A nanobody against a DUF2185 domain-containing protein

The surface we are looking at belongs to a DUF2185 domain-containing protein from a Planctomycetota bacterium. The nanobody covers several strands, a short helix and neighboring loops, where hydrophobic side chains lie among acidic ones. All structures and outcomes here are computational predictions, not experimental measurements.

The target sequence is: MSDHSTVWPFDEPSNVAVYTSTHVMRAGLPVLLVTHDDGDGAWQFHYGGDVEDVDAMIVALASVLKLHPELSELADLPYGWKAERESPEHPWVRKPRVDS

The starting nanobody, our first lead, is: QVQLVESGGGLVQAGGSLRLSCAASGRTDSVLAVGWFRQAPGKERDIVAAIRIYTGGTYYADSVKGRFTISRDNAKNTVYLQMNSLKPEDTAVYYCNALLRSDDPRLFGSSWGQGTQVTVSS

Folding the sequences together gives this model.
């Protein structure tokens, strides 16, 4: 019997689509902005600065967590919320997303 | 304001091939990446493959590497999934998804198609 006791922290399955950029997945920049979108329920993980069209990536949620395992602490971020921090050494600040 | 329509699904024998299409309409200049996903009954919706529109860079799930190929025809605003050496475990509804430019420069938007059924018989 395989041990499946590894706790997956998100409500969504590990292979759900999430949105991110080459800054996070290839350049190794820290994740400073996370959203849990209220439209389609998608997660986004970003370095916090501007993204260019060429940087856009669709990946499995598990692929992001493999590179950035600390993000599991945000698994309870509600639909329609965002989390931001100034650096990896700062705490996350969670807010509802505000249209405008 | 981007609509996606999948086509090309159907019934095929194991070992056969199918080609899925994801045709985009509307503000297609905002499409930055397209992914194919699949969901079998009682299972999770899994990423299958993705392509970045401007670079052509591709991603494949391990379960499909060497058998499936994602490609694009930018003139037709269409992304394809060529599925070869099909197995019964590839049976699923296949969805396409587009990652879109949004008005927040730090984030992206998205759009989903309605899905196309692929059934692989043994």
């Amino acid at each position: 019997m395989s041990d499946h006791s590894t706790v997956w922290p998100f409500d969504e399955p590990s292979n759900v689509a999430v949105y991110t950029s080459t800054h996070v997945m290839r350049a190794g920049l820290p994740v400073l902005l996370v959203t849990h979108d209220d439209g389609d329920g998608a997660w986004q993980f970003h370095y916090g600065g501007d993204v260019e069209d060429v940087d856009a990536m669709i990946v499995a949620l598990a692929s992001v967590l493999k590179l950035h395992p600390e993000l599991s602490e945000l698994a309870d971020l509600p639909y329609g919320w965002k989390a931001e921090r100034e650096s990896p050494e700062h705490p996350w600040v969670r807010k509802p997303r505000v249209d405008s | 304001q981007v609509q996606l329509v999948e086509s090309g699904g159907g019934l095929v024998q194991a070992g056969g091939s199918l080609r899925l299409s994801c045709a985009a309409s509307g503000r297609t200049d905002s499409v930055l990446a397209v992914g194919w996903f699949r969901q079998a009954p009682g299972k999770e919706r899994d990423i299958v493959a993705a392509i970045r529109i401007y670079t052509g860079g591709t991603y494949y799930a391990d379960s499909v590497k060497g058998r499936f190929t994602i490609s694009r025809d930018n003139a037709k605003n269409t992304v394809y999934l060529q599925m070869n050496s099909l197995k019964p475990e590839d049976t699923a509804v296949y969805y396409c998804n587009a990652l879109l430019r949004s008005d927040d420069p730090r984030l992206f938007g998205s759009s989903w198609g309605q899905g196309t059924q692929v059934t692989v018989s043994s």

Residues are numbered sequentially along each chain, without an antibody numbering scheme. Each step is made on the current lead and compared with it.

We begin with Y54N and R101T. The binder's Y54 rests on target D53 and V54, and R101 forms a salt bridge with that same aspartate. The modelled interaction gets weaker. N54 hydrogen-bonds to D53, while T101 finds no steady partner. The new bond may not repay the lost ring and charge, though we cannot separate the two.

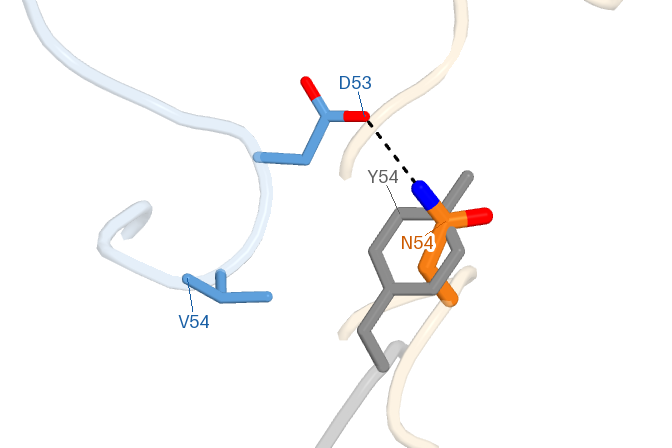
Y54N beside target D53 and V54, with the old side chain gray, the new one orange and target residues blue. Here and below, any dashes link polar atoms that lie close in one sampled model; the text follows the consensus of the predictions, so the two can differ.

Next come L107F and S110T, both in CDR3. L107 sits against target L33, T35, Q44 and H46, and S110 hydrogen-bonds to target Y19 and D40. Predicted binding is sharply reduced. The model cannot place this variant reliably, so crowding by either larger side chain is only a guess.

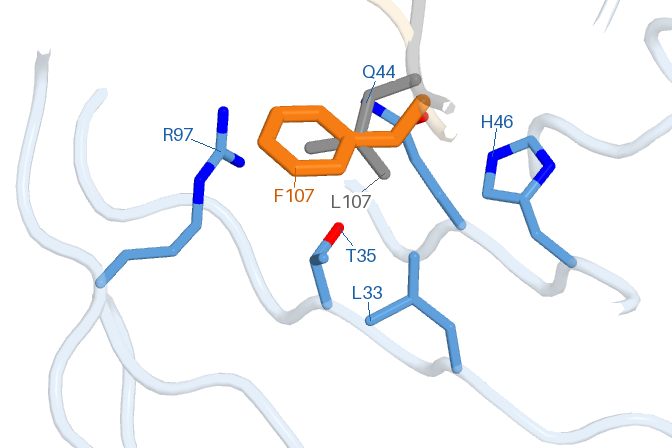
L107F with target L33, T35, Q44 and H46.

Now S110R alone replaces the serine that bonds to target Y19 and D40. Predicted binding is improved, and this becomes the current lead. The arginine lies against Y19 and forms salt bridges with target D37 and D40. A long, positive side chain apparently suits this acidic patch, and here the credit belongs to a single substitution.

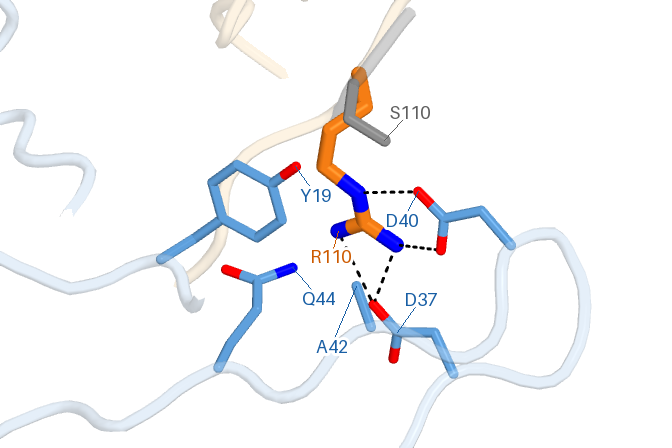
S110R with target Y19, D37 and D40.

The following step pairs L32Y with L107I. L32, in CDR1, touches target D53 and A56, while L107 meets target L33, T35 and Q44. This variant is expected to be a weaker binder. Y32 lies on target E52 and D53, and I107 trades the leucine's partners for H46. Isoleucine branches closer to the backbone, which may fit this site less well.

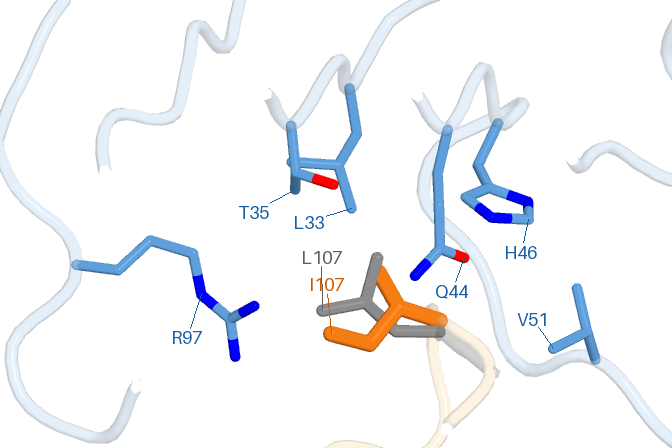
L107I with target L33, T35, Q44 and H46.

Consider R101F with R106K. R101 pairs with target D53, and R106 lies along target L33, G48 and G49, bridging to E84 despite the positive K82 nearby. The combination is predicted to diminish binding. F101 rests on D53, and K106 bonds to the backbone of G48, but both salt bridges are gone. Lysine's shorter reach may explain the loss at E84.

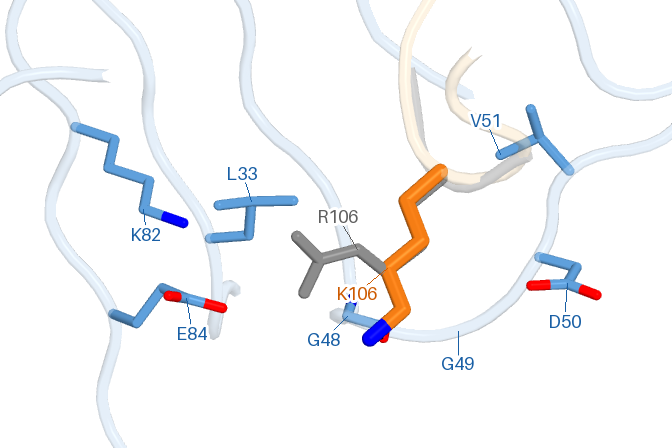
R106K with target L33, G48, G49, K82 and E84.

We turn to Y54W with L107I, replacing the tyrosine on target D53 and V54 and the leucine on target L33, T35 and Q44. The modelled interaction gets weaker. W54 keeps only D53, and I107 again shifts to H46. Both positions give up packing, so either could be responsible.

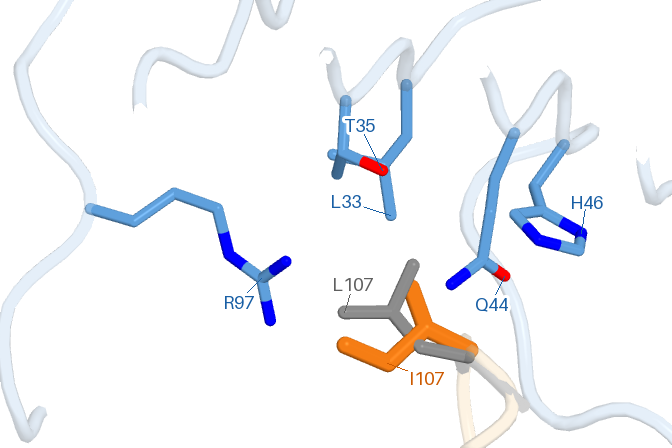
L107I with target L33, T35, Q44, H46 and R97.

Then we have L32R and R52Q. L32 touches target D53 and A56, and R52, in CDR2, hydrogen-bonds to the backbone of target V54 and A56. Predicted binding is reduced. R32 makes a salt bridge with D53, and Q52 bonds to the backbone of D53 and V54. The contacts look reasonable and do not readily explain the result; an added salt bridge is no guarantee of a predicted gain.

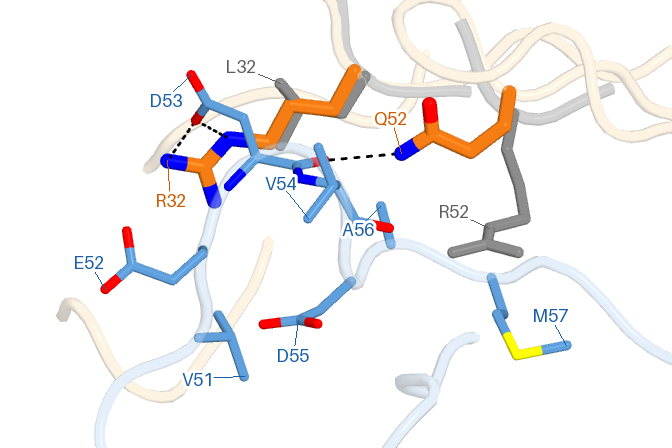
R52Q and L32R with target D53, V54 and A56.

The next substitutions are G35I and R101K. G35, in CDR1, only grazes target I58, while R101 has its salt bridge to target D53. Together they are predicted to boost binding, and both enter the current lead. I35 packs against I58, whereas K101 has no stable contact. Filling the space beside a hydrophobic residue is the likelier benefit, although neither change is tested alone. The salt bridge from position 101 appears dispensable.

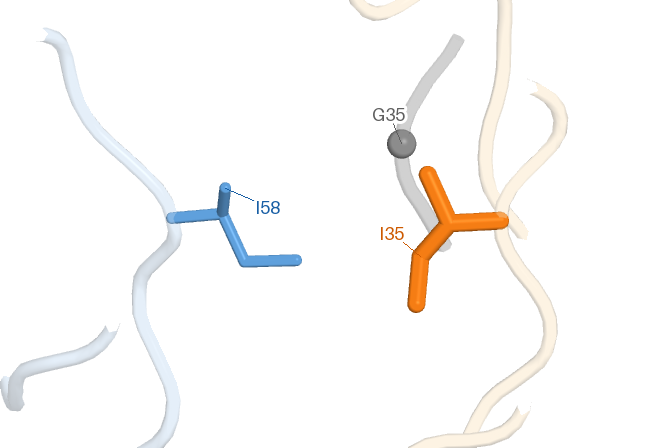
G35I with target I58.

On this lead we try L99I and L107Y. L99 leans on target Y19, and L107 on target L33, T35, Q44 and H46. The pair is predicted to be damaging. I99 stays on Y19, while Y107 reaches target R97 and loses Q44. The ring may be too long to sit as leucine does.

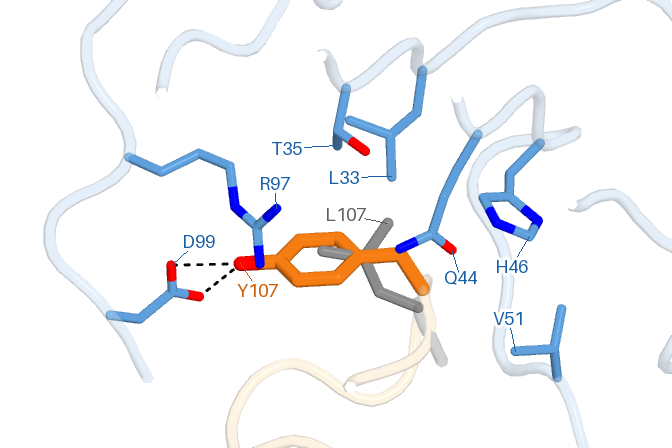
L107Y with target L33, T35, Q44, H46 and R97.

Another step combines I35F with L107Y, replacing the isoleucine against target I58 and the leucine against target L33, T35, Q44 and H46. The modelled interaction gets much weaker. F35 still meets I58, but the binder's F37 leaves target A17, and Y107 loses Q44 and H46 while touching R97. Two added rings plausibly push the surfaces out of register.

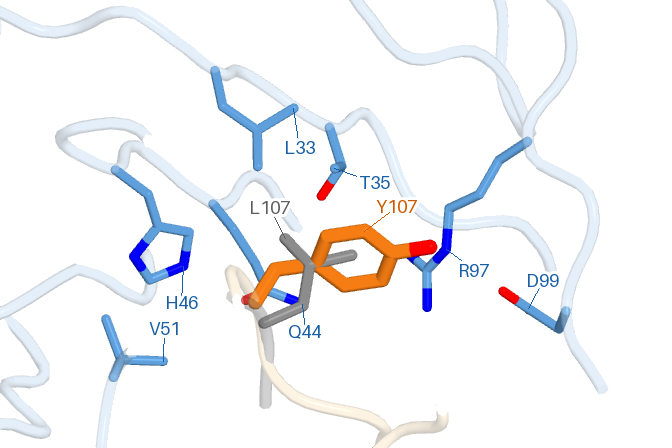
L107Y with target L33, T35, Q44, H46 and R97.

Now take R52F and L107I. R52 bonds to the backbone of target D53 and A56, and L107 has the partners we just saw. Predicted binding is essentially unchanged, and we keep the current lead. F52 packs on target A56, M57 and I58, while I107 retains L33 and H46. The new hydrophobic contact might offset losses at position 107.

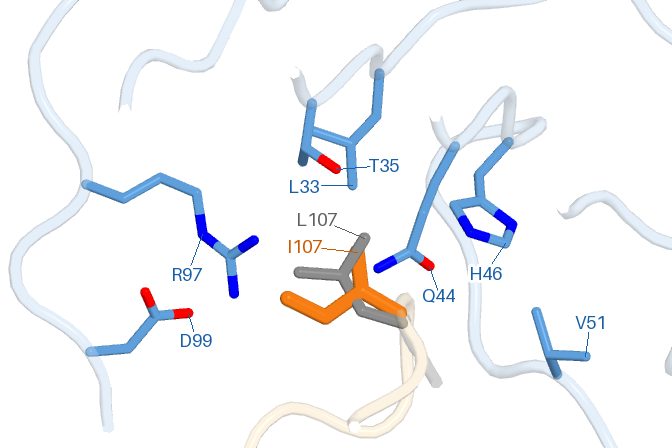
L107I with target L33, T35, Q44 and H46.

G57W changes a CDR2 glycine that has no lasting contact with the target. It is predicted to be severely damaging. No reliable complex emerges, so contacts offer no explanation. Glycine permits backbone angles that other residues disfavor, and the loop may depend on that freedom.

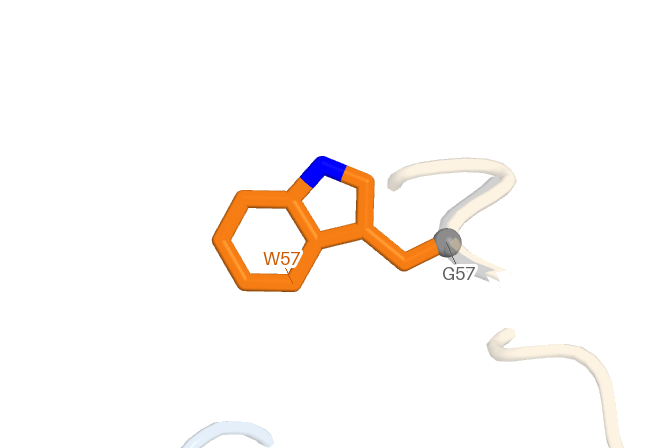
G57W laid onto the earlier design's pose, with no target residue close enough to draw.

We move to R106A and R110Y. R106 runs along target L33, G48 and G49 and pairs with E84, while R110 lies on target Y19 and pairs with D37 and D40. The variant is expected to be a far weaker binder. A106 merely brushes its surroundings, and Y110 offers packing and neutral hydrogen bonds to the aspartates. Removing positive charge from both acidic sites is a likely cause, along with the space alanine leaves.

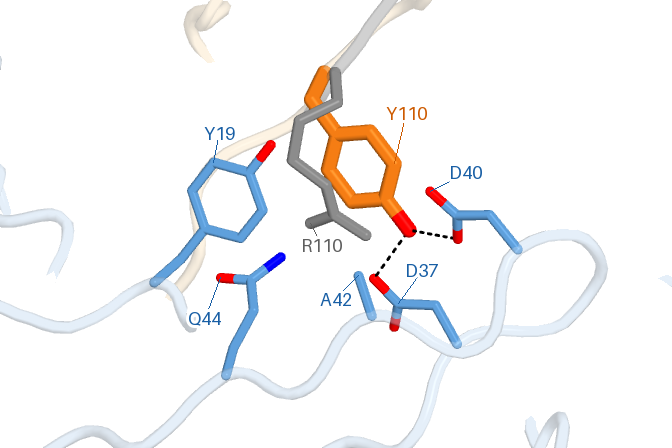
R110Y with target Y19, D37, D40 and A42.

F108K replaces a CDR3 ring that lies against target H46, V51 and A56, at a position whose backbone bonds to target Q44. Predicted binding is drastically reduced. The model finds no trustworthy arrangement for the complex. Since this substitution stands alone, we can infer that the largely nonpolar site wants the ring and takes poorly to a charge.

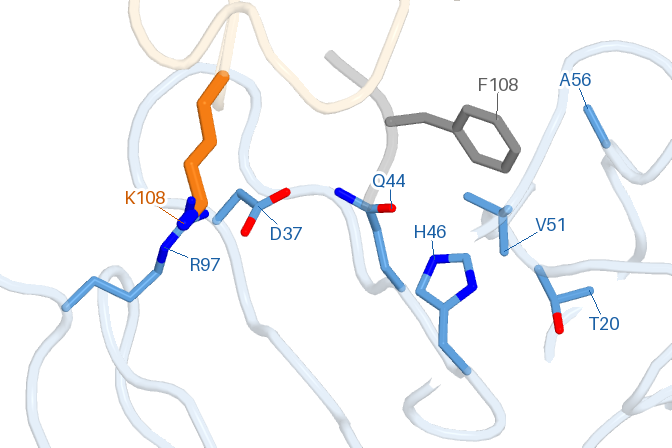
F108K laid onto the earlier design's pose, with target Q44, H46, V51 and A56.

Next, L99M accompanies F108Y. L99 touches target Y19, and F108 lies on target H46, V51 and A56. The modelled interaction gets weaker. M99 extends to target A56 and I58, while Y108 keeps the ring's contacts and adds hydrogen bonds to the backbone of target E52 and A56. These gains do not explain the outcome, though burying a hydroxyl can cost more than its bonds return.

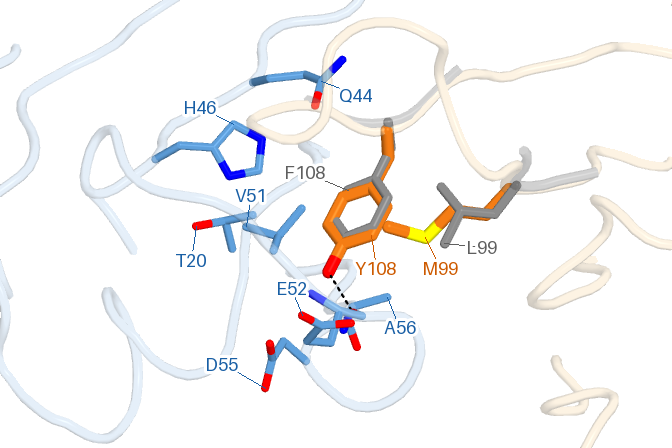
F108Y and L99M with target H46, V51, E52 and A56.

We now make L32W and N97L. L32 touches target D53, and N97, in CDR3, hydrogen-bonds to target Y19. The pair is predicted to be advantageous and is carried into the current lead. W32 spreads across target V51, E52 and D53, and L97 packs against Y19. Broader packing may be the reason, but the credit stays shared, especially as tyrosine at position 32 was part of an unfavorable pair.

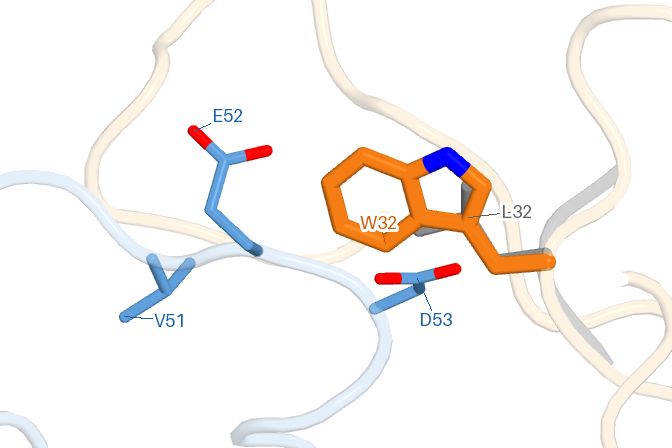
L32W with target V51, E52 and D53.

Then come L107Y and R110P. L107 meets target L33, T35 and Q44, and R110 rests on target Y19 while bridging to D37 and D40. They are predicted to diminish binding greatly. No dependable binding geometry is found. Proline removes the charge and constrains the backbone, which probably compounds any poor fit of the tyrosine.

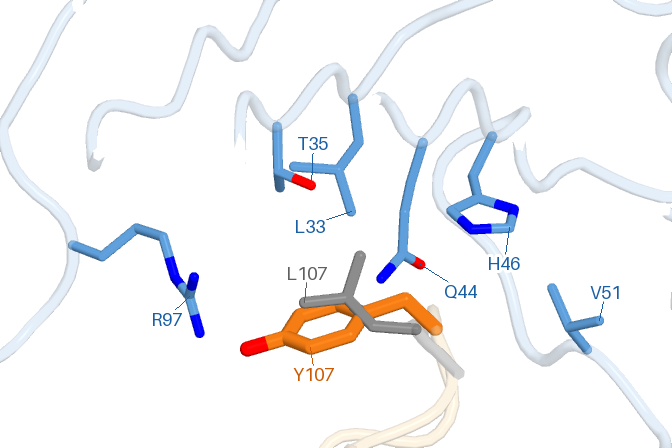
L107Y with target L33, T35, Q44 and H46.

The best design overall therefore carries L32W, G35I, N97L, R101K and S110R. Its interface is modelled with confidence, and it is expected to be a much stronger binder than the starting nanobody.

Its sequence is: QVQLVESGGGLVQAGGSLRLSCAASGRTDSVWAVIWFRQAPGKERDIVAAIRIYTGGTYYADSVKGRFTISRDNAKNTVYLQMNSLKPEDTAVYYCLALLKSDDPRLFGRSWGQGTQVTVSS

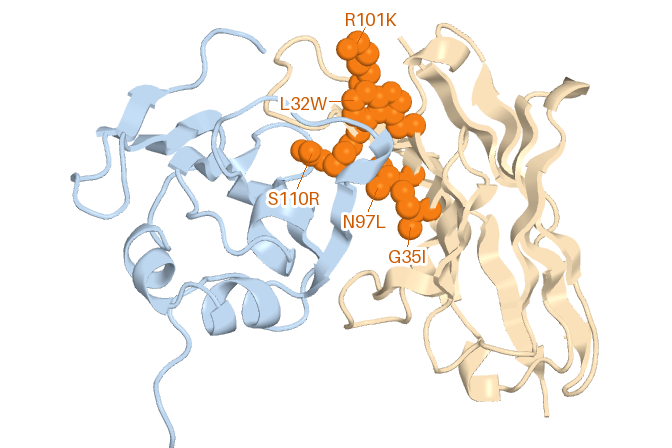
The whole final complex, with the target pale blue, the binder pale orange and side chains that differ from the start as orange spheres.

So what does this target want? The predictions favor a CDR3 with a hydrophobic center and positive charges on either side. The binder's F108 supplies a plain aromatic ring against target H46, V51 and A56, and L107 fits against target L33, T35 and Q44. Arginine at position 110 serves target D37 and D40, the clearest single gain, and arginine at 106 reaches target E84.

Around that center, the predictions favor packing: the binder's I35 on target I58, L97 and L99 on target Y19, and W32 across target V51 to D53, though these are only tested in pairs. They argue against lysine at binder position 108 and tryptophan in place of G57 and, less directly, against rings at 35 or 107 and giving up either CDR3 arginine at 106 or 110. Extra polar contacts are worth pursuing only with care, since several designs that add them are still predicted to bind less well.